The starting design is a 68-residue minibinder that rests three helices against the activator of Hsp90 ATPase homologue 1/2-like C-terminal domain-containing protein of Alphaproteobacteria.

Target: MSFDPATDLELTRRFAAAPATVWRCLTEPALIERWFAPRPVVTRDVSLDLRPGGSFRSVMDVPGHGEMPGHGCVLEVDPGRRLVWTDLMRGGWHPNAGSFGFTAVLTLEPEGEGTLYRAQALHRSQEQRAGHEKMGFHEGWGAAADQLGELAASL

Starting binder: QKNKEEEAAELFKKFYREFEEYKKSIGDSEFSFDDFIDFMESFKKDNKINSALAYIYAWVLPQIWGQR

Modelled complex:
Amino acid sequence: MSFDPATDLELTRRFAAAPATVWRCLTEPALIERWFAPRPVVTRDVSLDLRPGGSFRSVMDVPGHGEMPGHGCVLEVDPGRRLVWTDLMRGGWHPNAGSFGFTAVLTLEPEGEGTLYRAQALHRSQEQRAGHEKMGFHEGWGAAADQLGELAASL
Amino acid sequence: QKNKEEEAAELFKKFYREFEEYKKSIGDSEFSFDDFIDFMESFKKDNKINSALAYIYAWVLPQIWGQR
């Protein structure tokens, strides 16, 4: 457990879907495209090399702006339980320039027939945490999590 | 619901236009994280962004800062 409340943000959700179903949504590119960003932002061209050091690529199509490519790196994979990735690196452990700079820790715990989903954003400083919260972490990551839960329930 | 998404898209357009103008007015070498936060807070206040639209801005804003 690496969560530090001084530098990090988190949210939880209780999903009706089983952990294996939620895991598919976290790791299958076609499914990731359906929940990853709050509507009307469109996520497409997702690719995920699901292993430590693997690339996580996406394109967000943002109304009024255009395409925003994302290039991250997978740090940890515990199938059906935990996925860790960062925007500080691209695939092959190479540093990224021009990223916001956070590590995402996504965990799934069985809860009855369903799943307790936890998403954590780890930051370099208390200042970055405060800025990310002012940007609306709870609203944005929350909306994505709600979309994830809806998708998982539909499968 | 569709009106919320359409309204958000128009606000994204406005945000990007005004953000680019703001960056130019300050200068790249002087533009800071605090400047971005100030712009974002002012934009949300001036446009009376409410809960119906807040979640969309919250997801995209870190990406905008990162790709500035």

The binder's first helix lies along the target's Pro40, Val41 and Val62 to His65, and its second gathers around target Met135. The third reaches both regions and sets its Trp59 against the target's Phe36 to Pro38, Gly140 and Trp141. All structures and changes in binding described here are computed, not measured. Each mutant is made from the running best, initially the starting binder.

The first mutant changes lysine 4 to proline, at a first-helix position with no lasting target contact. Per the model, this probably does not alter affinity. Proline also stays clear of the target, and the loss of contact between binder Phe12 and target Pro63 seems to cost little. Lysine stays.

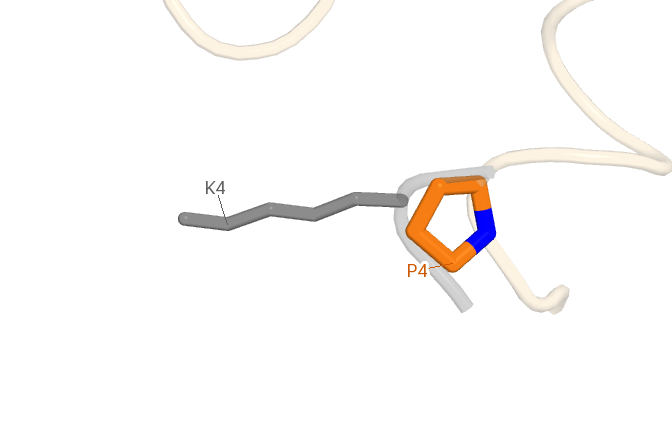
Lysine 4 to proline, with the old side chain gray and the new one orange; target residues, blue in close-ups, are too distant to appear. Only one of the repeated predictions is pictured each time, with dashes for its possible hydrogen bonds; a bond that most other predictions lack is treated as absent in the text.

Lysine 13 to isoleucine is paired with tryptophan 65 to leucine. The lysine, in the first helix, touches target Gly64, and the tryptophan, in the third, lies against target Phe100. When both go into the binder, predicted affinity falls, and the pair is dropped. Neither new residue can be placed reliably, so contacts offer no explanation and neither mutation can be singled out.

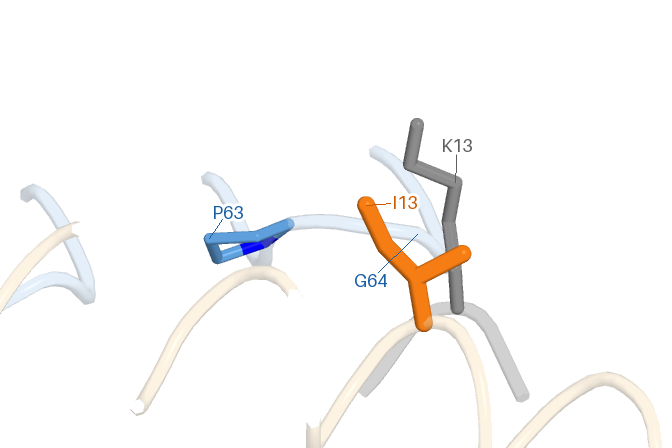
Lysine 13 to isoleucine, beside target Pro63 and Gly64.

Isoleucine 64 to valine shortens a third-helix side chain resting on target Met68. This mutant is predicted to bind much like the running best. Valine still reaches Met68, which may be enough, although binder Ile56 leaves target Arg39 and binder Gln67 loses its hydrogen bond to target Pro69. Isoleucine is retained.

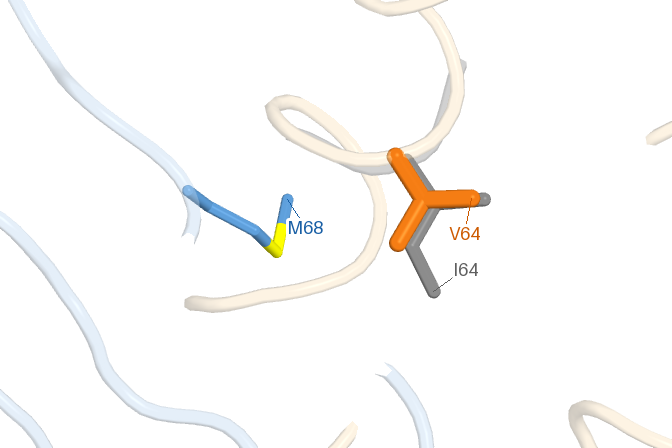
Isoleucine 64 to valine, with target Met68.

Serine 51 to proline and alanine 52 to glutamate come together early in the third helix, where neither original residue steadily touches the target. Per the model, the pair probably boosts affinity, and both are carried forward. The new residues make no steady contact either, so the interface does not explain the gain. Proline and glutamate often stabilize the start of a helix, and either might help hold this one in its binding shape.

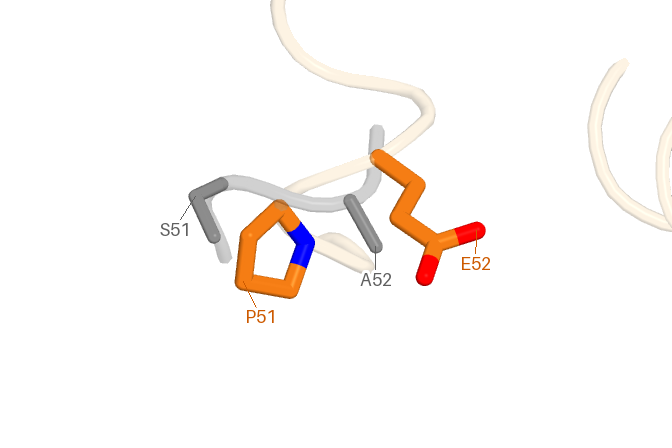
Serine 51 to proline and alanine 52 to glutamate, with no target residue near enough to show.

Isoleucine 37 to valine trims a second-helix residue that sits against the target's Gly131 and Met135. With valine in place, predicted affinity falls. The shorter side chain touches target Lys134 instead, suggesting that isoleucine's extra carbon is needed to fill the space over Gly131, which has no side chain. The mutation is discarded.

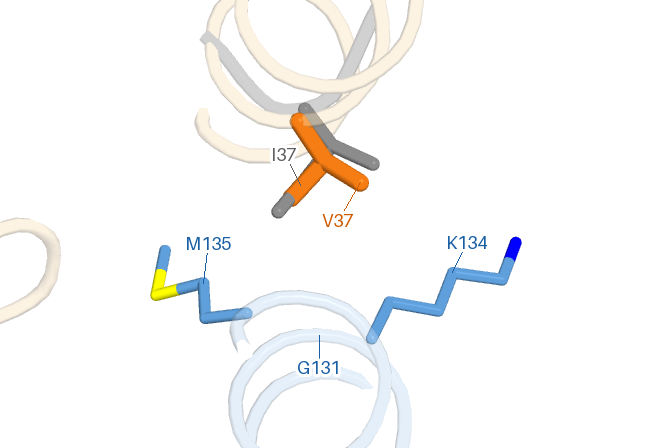
Isoleucine 37 to valine, among target Gly131, Lys134 and Met135.

Glutamate 5 to threonine alters a first-helix contact with the target's Pro40 and Pro63. The mutant is expected to bind about as tightly as the running best and is not adopted. Threonine keeps only Pro40, while binder Tyr16 gains a hydrogen bond to target His65. These shifts may offset each other, or both may be minor.

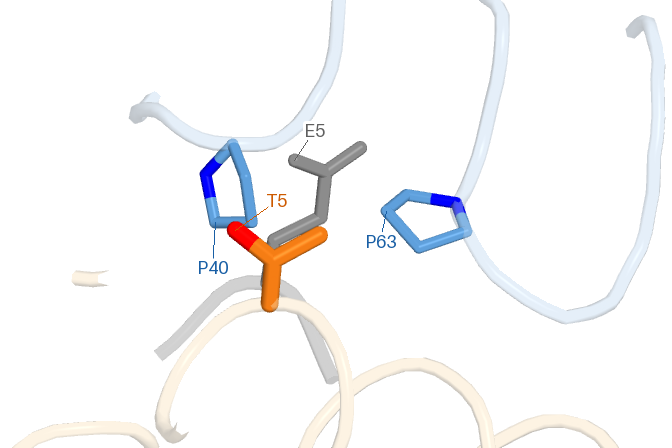
Glutamate 5 to threonine, near target Pro40 and Pro63.

Glutamate 5 to isoleucine revisits that contact, together with isoleucine 56 to tryptophan in the third helix, where Ile56 lies against the target's Arg39 and Pro40. Per the model, the pair probably lowers affinity sharply, and neither is kept. Ile5 retains Pro40, but Trp56 gives up both partners and only grazes target Val41. A bulky ring that fits this loop poorly is a plausible cause, though the mutations are not tested separately.

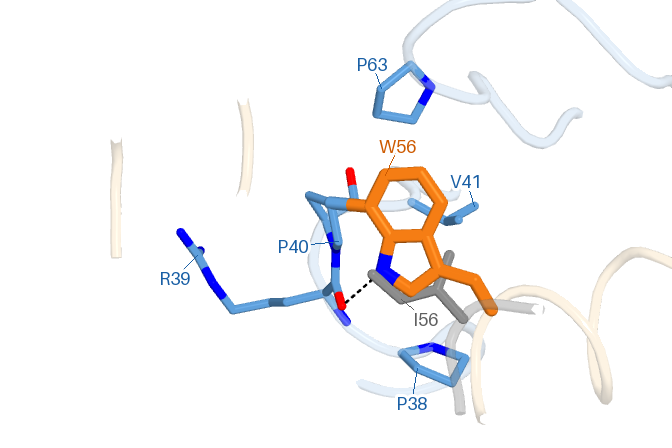
Isoleucine 56 to tryptophan, with target Pro38 to Val41 and Pro63.

Phenylalanine 33 to leucine accompanies glutamine 67 to glutamate. From the second helix, the phenylalanine spans the target's Phe100, Gln128, Gly131 and Met135; from the third, the glutamine touches target Met68 and hydrogen-bonds to the Pro69 backbone. With both mutations, computed affinity falls, and they are set aside. Leucine merely brushes its patch, and glutamate trades the Pro69 bond for one to target His65. Binder Lys44 also loses its bond to the backbone of target Lys134. Reduced packing, altered hydrogen bonding or both could be responsible.

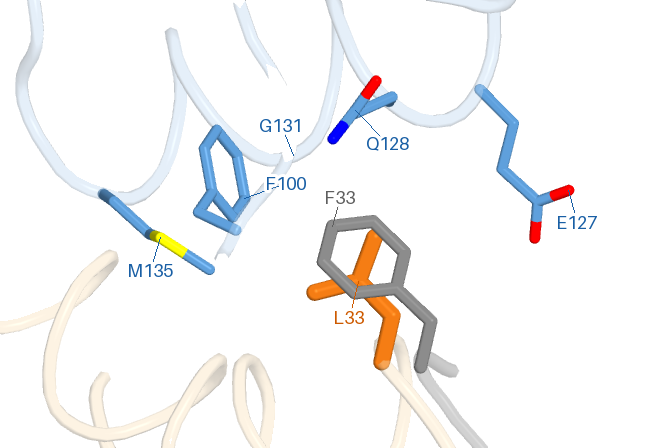
Phenylalanine 33 to leucine, with target Phe100, Glu127, Gln128, Gly131 and Met135.

Tryptophan 59 to leucine changes the third-helix residue now nestled among the target's Phe36, Ala37, Pro38, Met60, Gly140, Trp141 and Ala144. This mutant is predicted to bind more loosely, so tryptophan stays. Leucine reaches only Ala37, Pro38 and Trp141. Being hydrophobic is apparently insufficient in a site broad enough to take an indole ring.

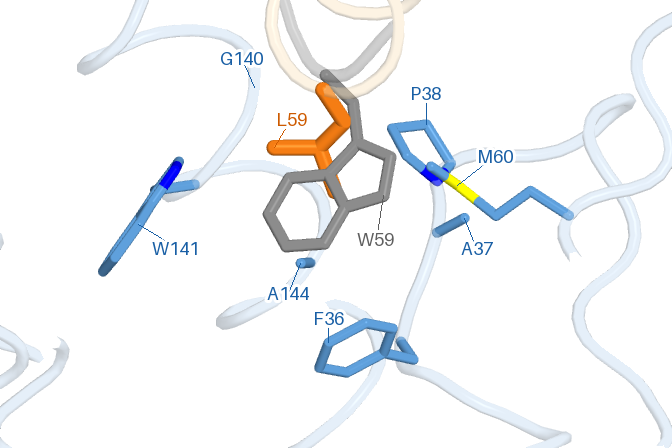
Tryptophan 59 to leucine, amid target Phe36 to Pro38, Met60, Gly140, Trp141 and Ala144.

One helical turn away, tyrosine 55 to histidine replaces a ring lying on the target's Pro38, Glu139 and Ala143. Per the model, this probably boosts affinity, and the mutant becomes the running best. Histidine touches the same residues, so contacts alone do not show why. A smaller, more polar ring may sit more comfortably beside the acidic Glu139.

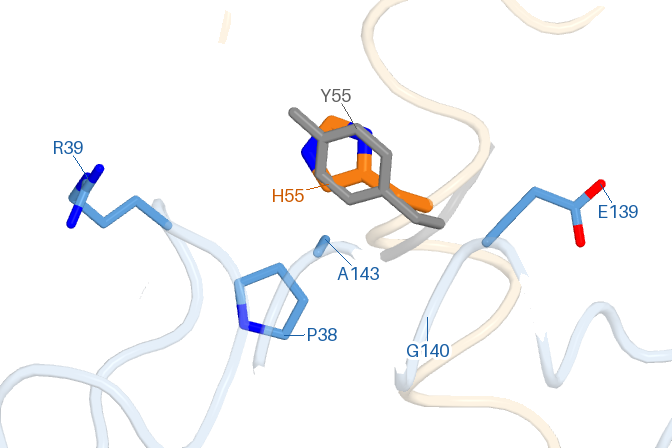
Tyrosine 55 to histidine, with target Pro38, Arg39, Glu139, Gly140 and Ala143.

Tyrosine 16 to lysine changes a first-helix residue that leans on target His65. When lysine goes in, predicted affinity rises, and the mutation is carried forward. Lysine keeps the contact and adds a hydrogen bond to the His65 backbone, while binder Ile64 also comes to touch that histidine. The flexible chain probably lets lysine pack while offering its amino group to a backbone carbonyl.

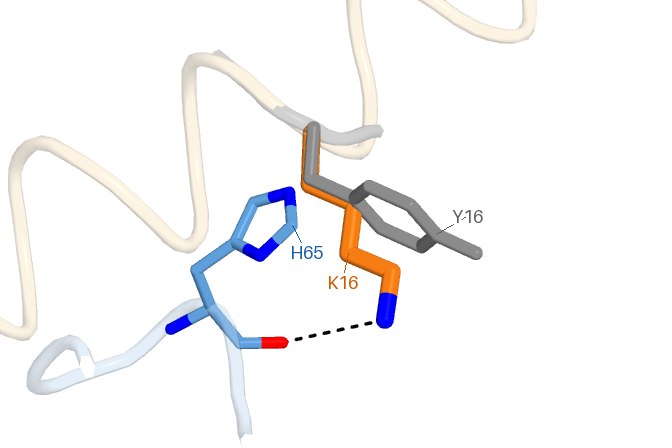
Tyrosine 16 to lysine, beside target His65.

Proline 62 to leucine enlarges a third-helix residue set against the target's Phe100 and Met135. The mutant is modelled as binding far more loosely and is rejected. Leucine keeps both partners and adds target His132, but binder Trp59 loses target Ala144 and binder Leu61 loses Met135. Extra bulk, or the removal of a bend that proline favors, may unseat these neighbors.

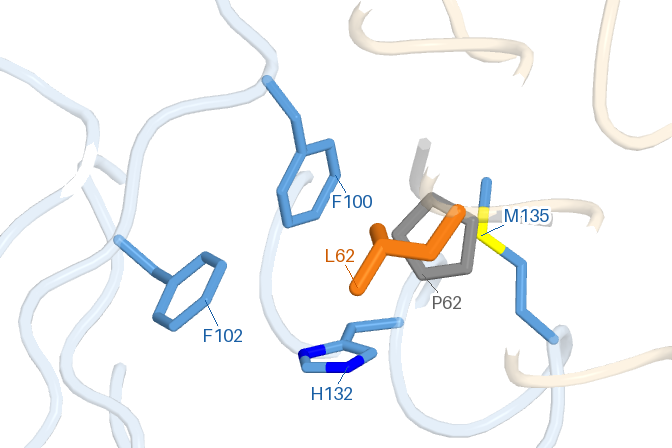
Proline 62 to leucine, with target Phe100, Phe102, His132 and Met135.

Glutamine 63 to arginine and glycine 66 to aspartate lie farther along that helix. The glutamine contacts the target's Met60 and Met68, and the glycine skims its loop from Gly98 to Phe100. With both mutations, predicted affinity falls, and neither is retained. Yet new hydrogen bonds form, including those from Arg63 to the target backbone at Met68 and Pro69 and from Asp66 to that of Phe100. Asp66 also approaches target Asp87, so repulsion, or the cost of stripping water from charged groups, may outweigh them.

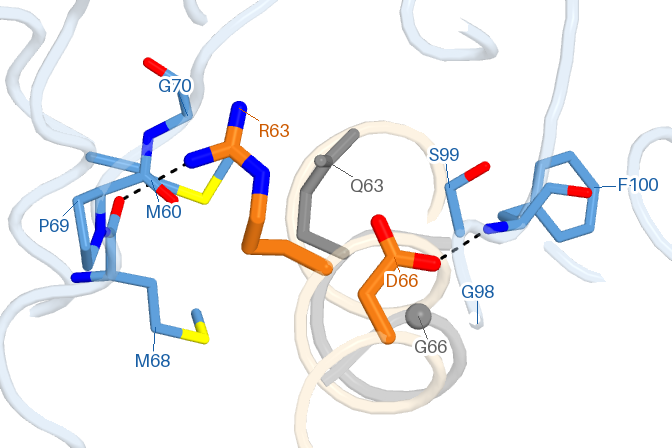
Glutamine 63 to arginine and glycine 66 to aspartate, with target Met60, Met68 to Gly70 and Gly98 to Phe100.

Histidine 55 to tyrosine restores the original ring where histidine meets the target's Pro38, Glu139 and Ala143. When tyrosine returns, computed affinity falls, even though it keeps those contacts and hydrogen-bonds to the backbone of target Arg39. Histidine stays, now preferred in two backgrounds for a reason the contacts leave open.

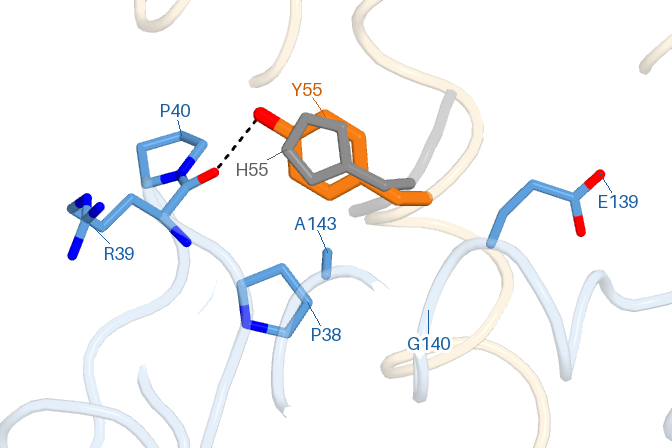
Histidine 55 to tyrosine, with target Pro38 to Pro40, Glu139, Gly140 and Ala143.

Phenylalanine 12 to threonine replaces a first-helix ring covering the target's Val62, Gly64 and His65. This mutant is predicted to bind far more loosely, and phenylalanine remains. Threonine hydrogen-bonds to the backbone of target Pro63 but loses Val62, and the binder's Trp59, Ile64 and Gln67 all lose some packing. The ring seems to support the fit of the third helix as well as its own.

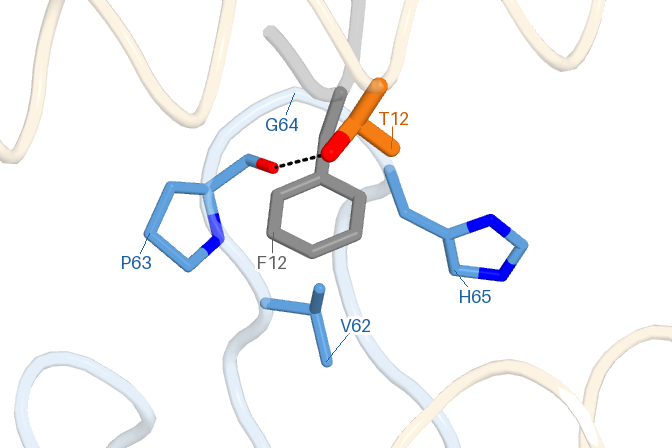
Phenylalanine 12 to threonine, along target Val62 to His65.

Histidine 55 to tyrosine is next combined with glycine 66 to aspartate, changing both the ring on target Pro38, Glu139 and Ala143 and the glycine beside the target's Phe100 loop. Per the model, the pair probably lowers affinity greatly, and it is dropped. Tyrosine keeps the ring's contacts and aspartate bonds to the Phe100 backbone, while binder Gln67 loses its bond to target Pro69. Because tyrosine alone costs less, aspartate appears to add its own penalty, perhaps by putting a charge where there is little room.

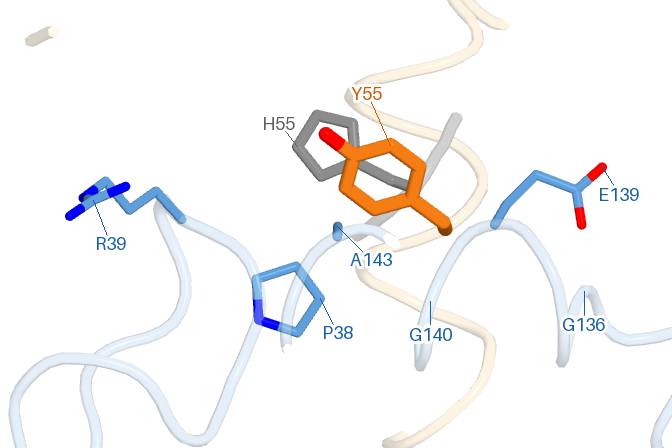
Histidine 55 to tyrosine, with target Pro38, Arg39, Gly136, Glu139, Gly140 and Ala143.

Tryptophan 59 to serine removes the indole lodged between the target's Phe36 loop and Trp141 helix. With serine in the binder, predicted affinity falls, and tryptophan is again retained. Serine touches only target Pro38, and new contacts from the binder's Val60 and Gln63 apparently cannot compensate. As with leucine, the likely trouble is an underfilled site.

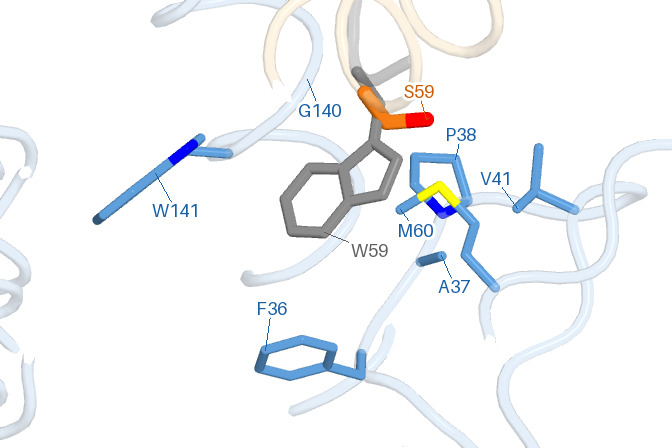
Tryptophan 59 to serine, amid target Phe36 to Pro38, Val41, Met60, Gly140 and Trp141.

Glutamate 41 to alanine shortens a second-helix residue that only just reaches target Lys134. The mutant is expected to bind much like the running best and is not adopted. Alanine has no lasting target contact, which suggests that the glancing approach of opposite charges contributes little.

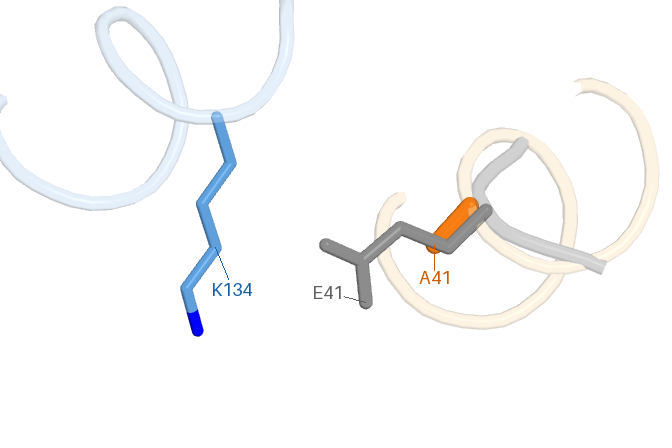
Glutamate 41 to alanine, near target Lys134.

Serine 25 to arginine changes a first-helix position with no steady hold on the target. Per the model, this probably leaves affinity unaltered. Arginine finds no partner on the target either, the likely reason its length and charge matter little. Serine stays.

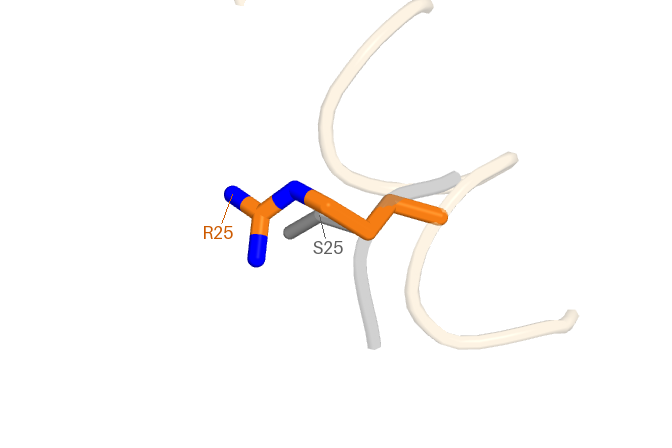
Serine 25 to arginine, with no target residue close enough to appear.

The best design overall carries serine 51 to proline, alanine 52 to glutamate, tyrosine 55 to histidine and tyrosine 16 to lysine. It is predicted to bind far better than the starting design, and its interface is modelled with confidence.

Final binder: QKNKEEEAAELFKKFKREFEEYKKSIGDSEFSFDDFIDFMESFKKDNKINPELAHIYAWVLPQIWGQR

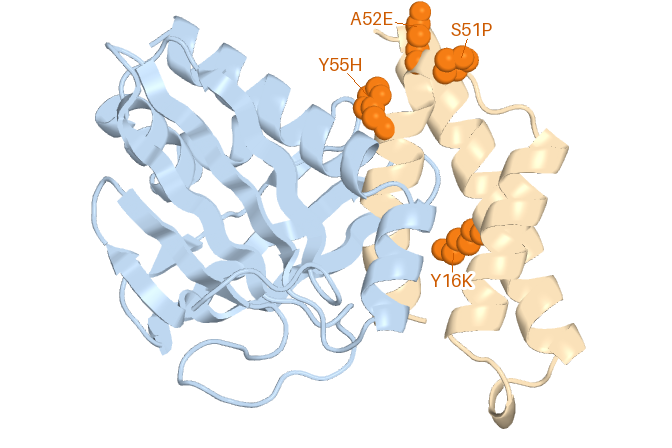
The whole final complex, with the target pale blue, the binder pale orange and the side chains that differ from the start as orange spheres.

Against this target, the predictions favor a closely fitted nonpolar center. The binder's position 59 calls for tryptophan beside target Pro38 and Trp141, position 12 for phenylalanine over target Val62, position 37 for isoleucine against target Gly131 and Met135, and position 62 for proline against target Phe100 and Met135. The binder's Phe33, Ile56 and Trp65 also look worth keeping, though that evidence comes only from paired mutations.

Around this center, the predictions favor histidine over tyrosine at binder position 55, a lysine at 16 that reaches the backbone of target His65, and proline with glutamate at 51 and 52, away from direct contact. They argue against shrinking the central hydrophobic side chains, putting leucine at 62 or aspartate at 66, and possibly adding bulk at 56. A new hydrogen bond is no assurance of better predicted binding, least of all when it comes at the expense of packing.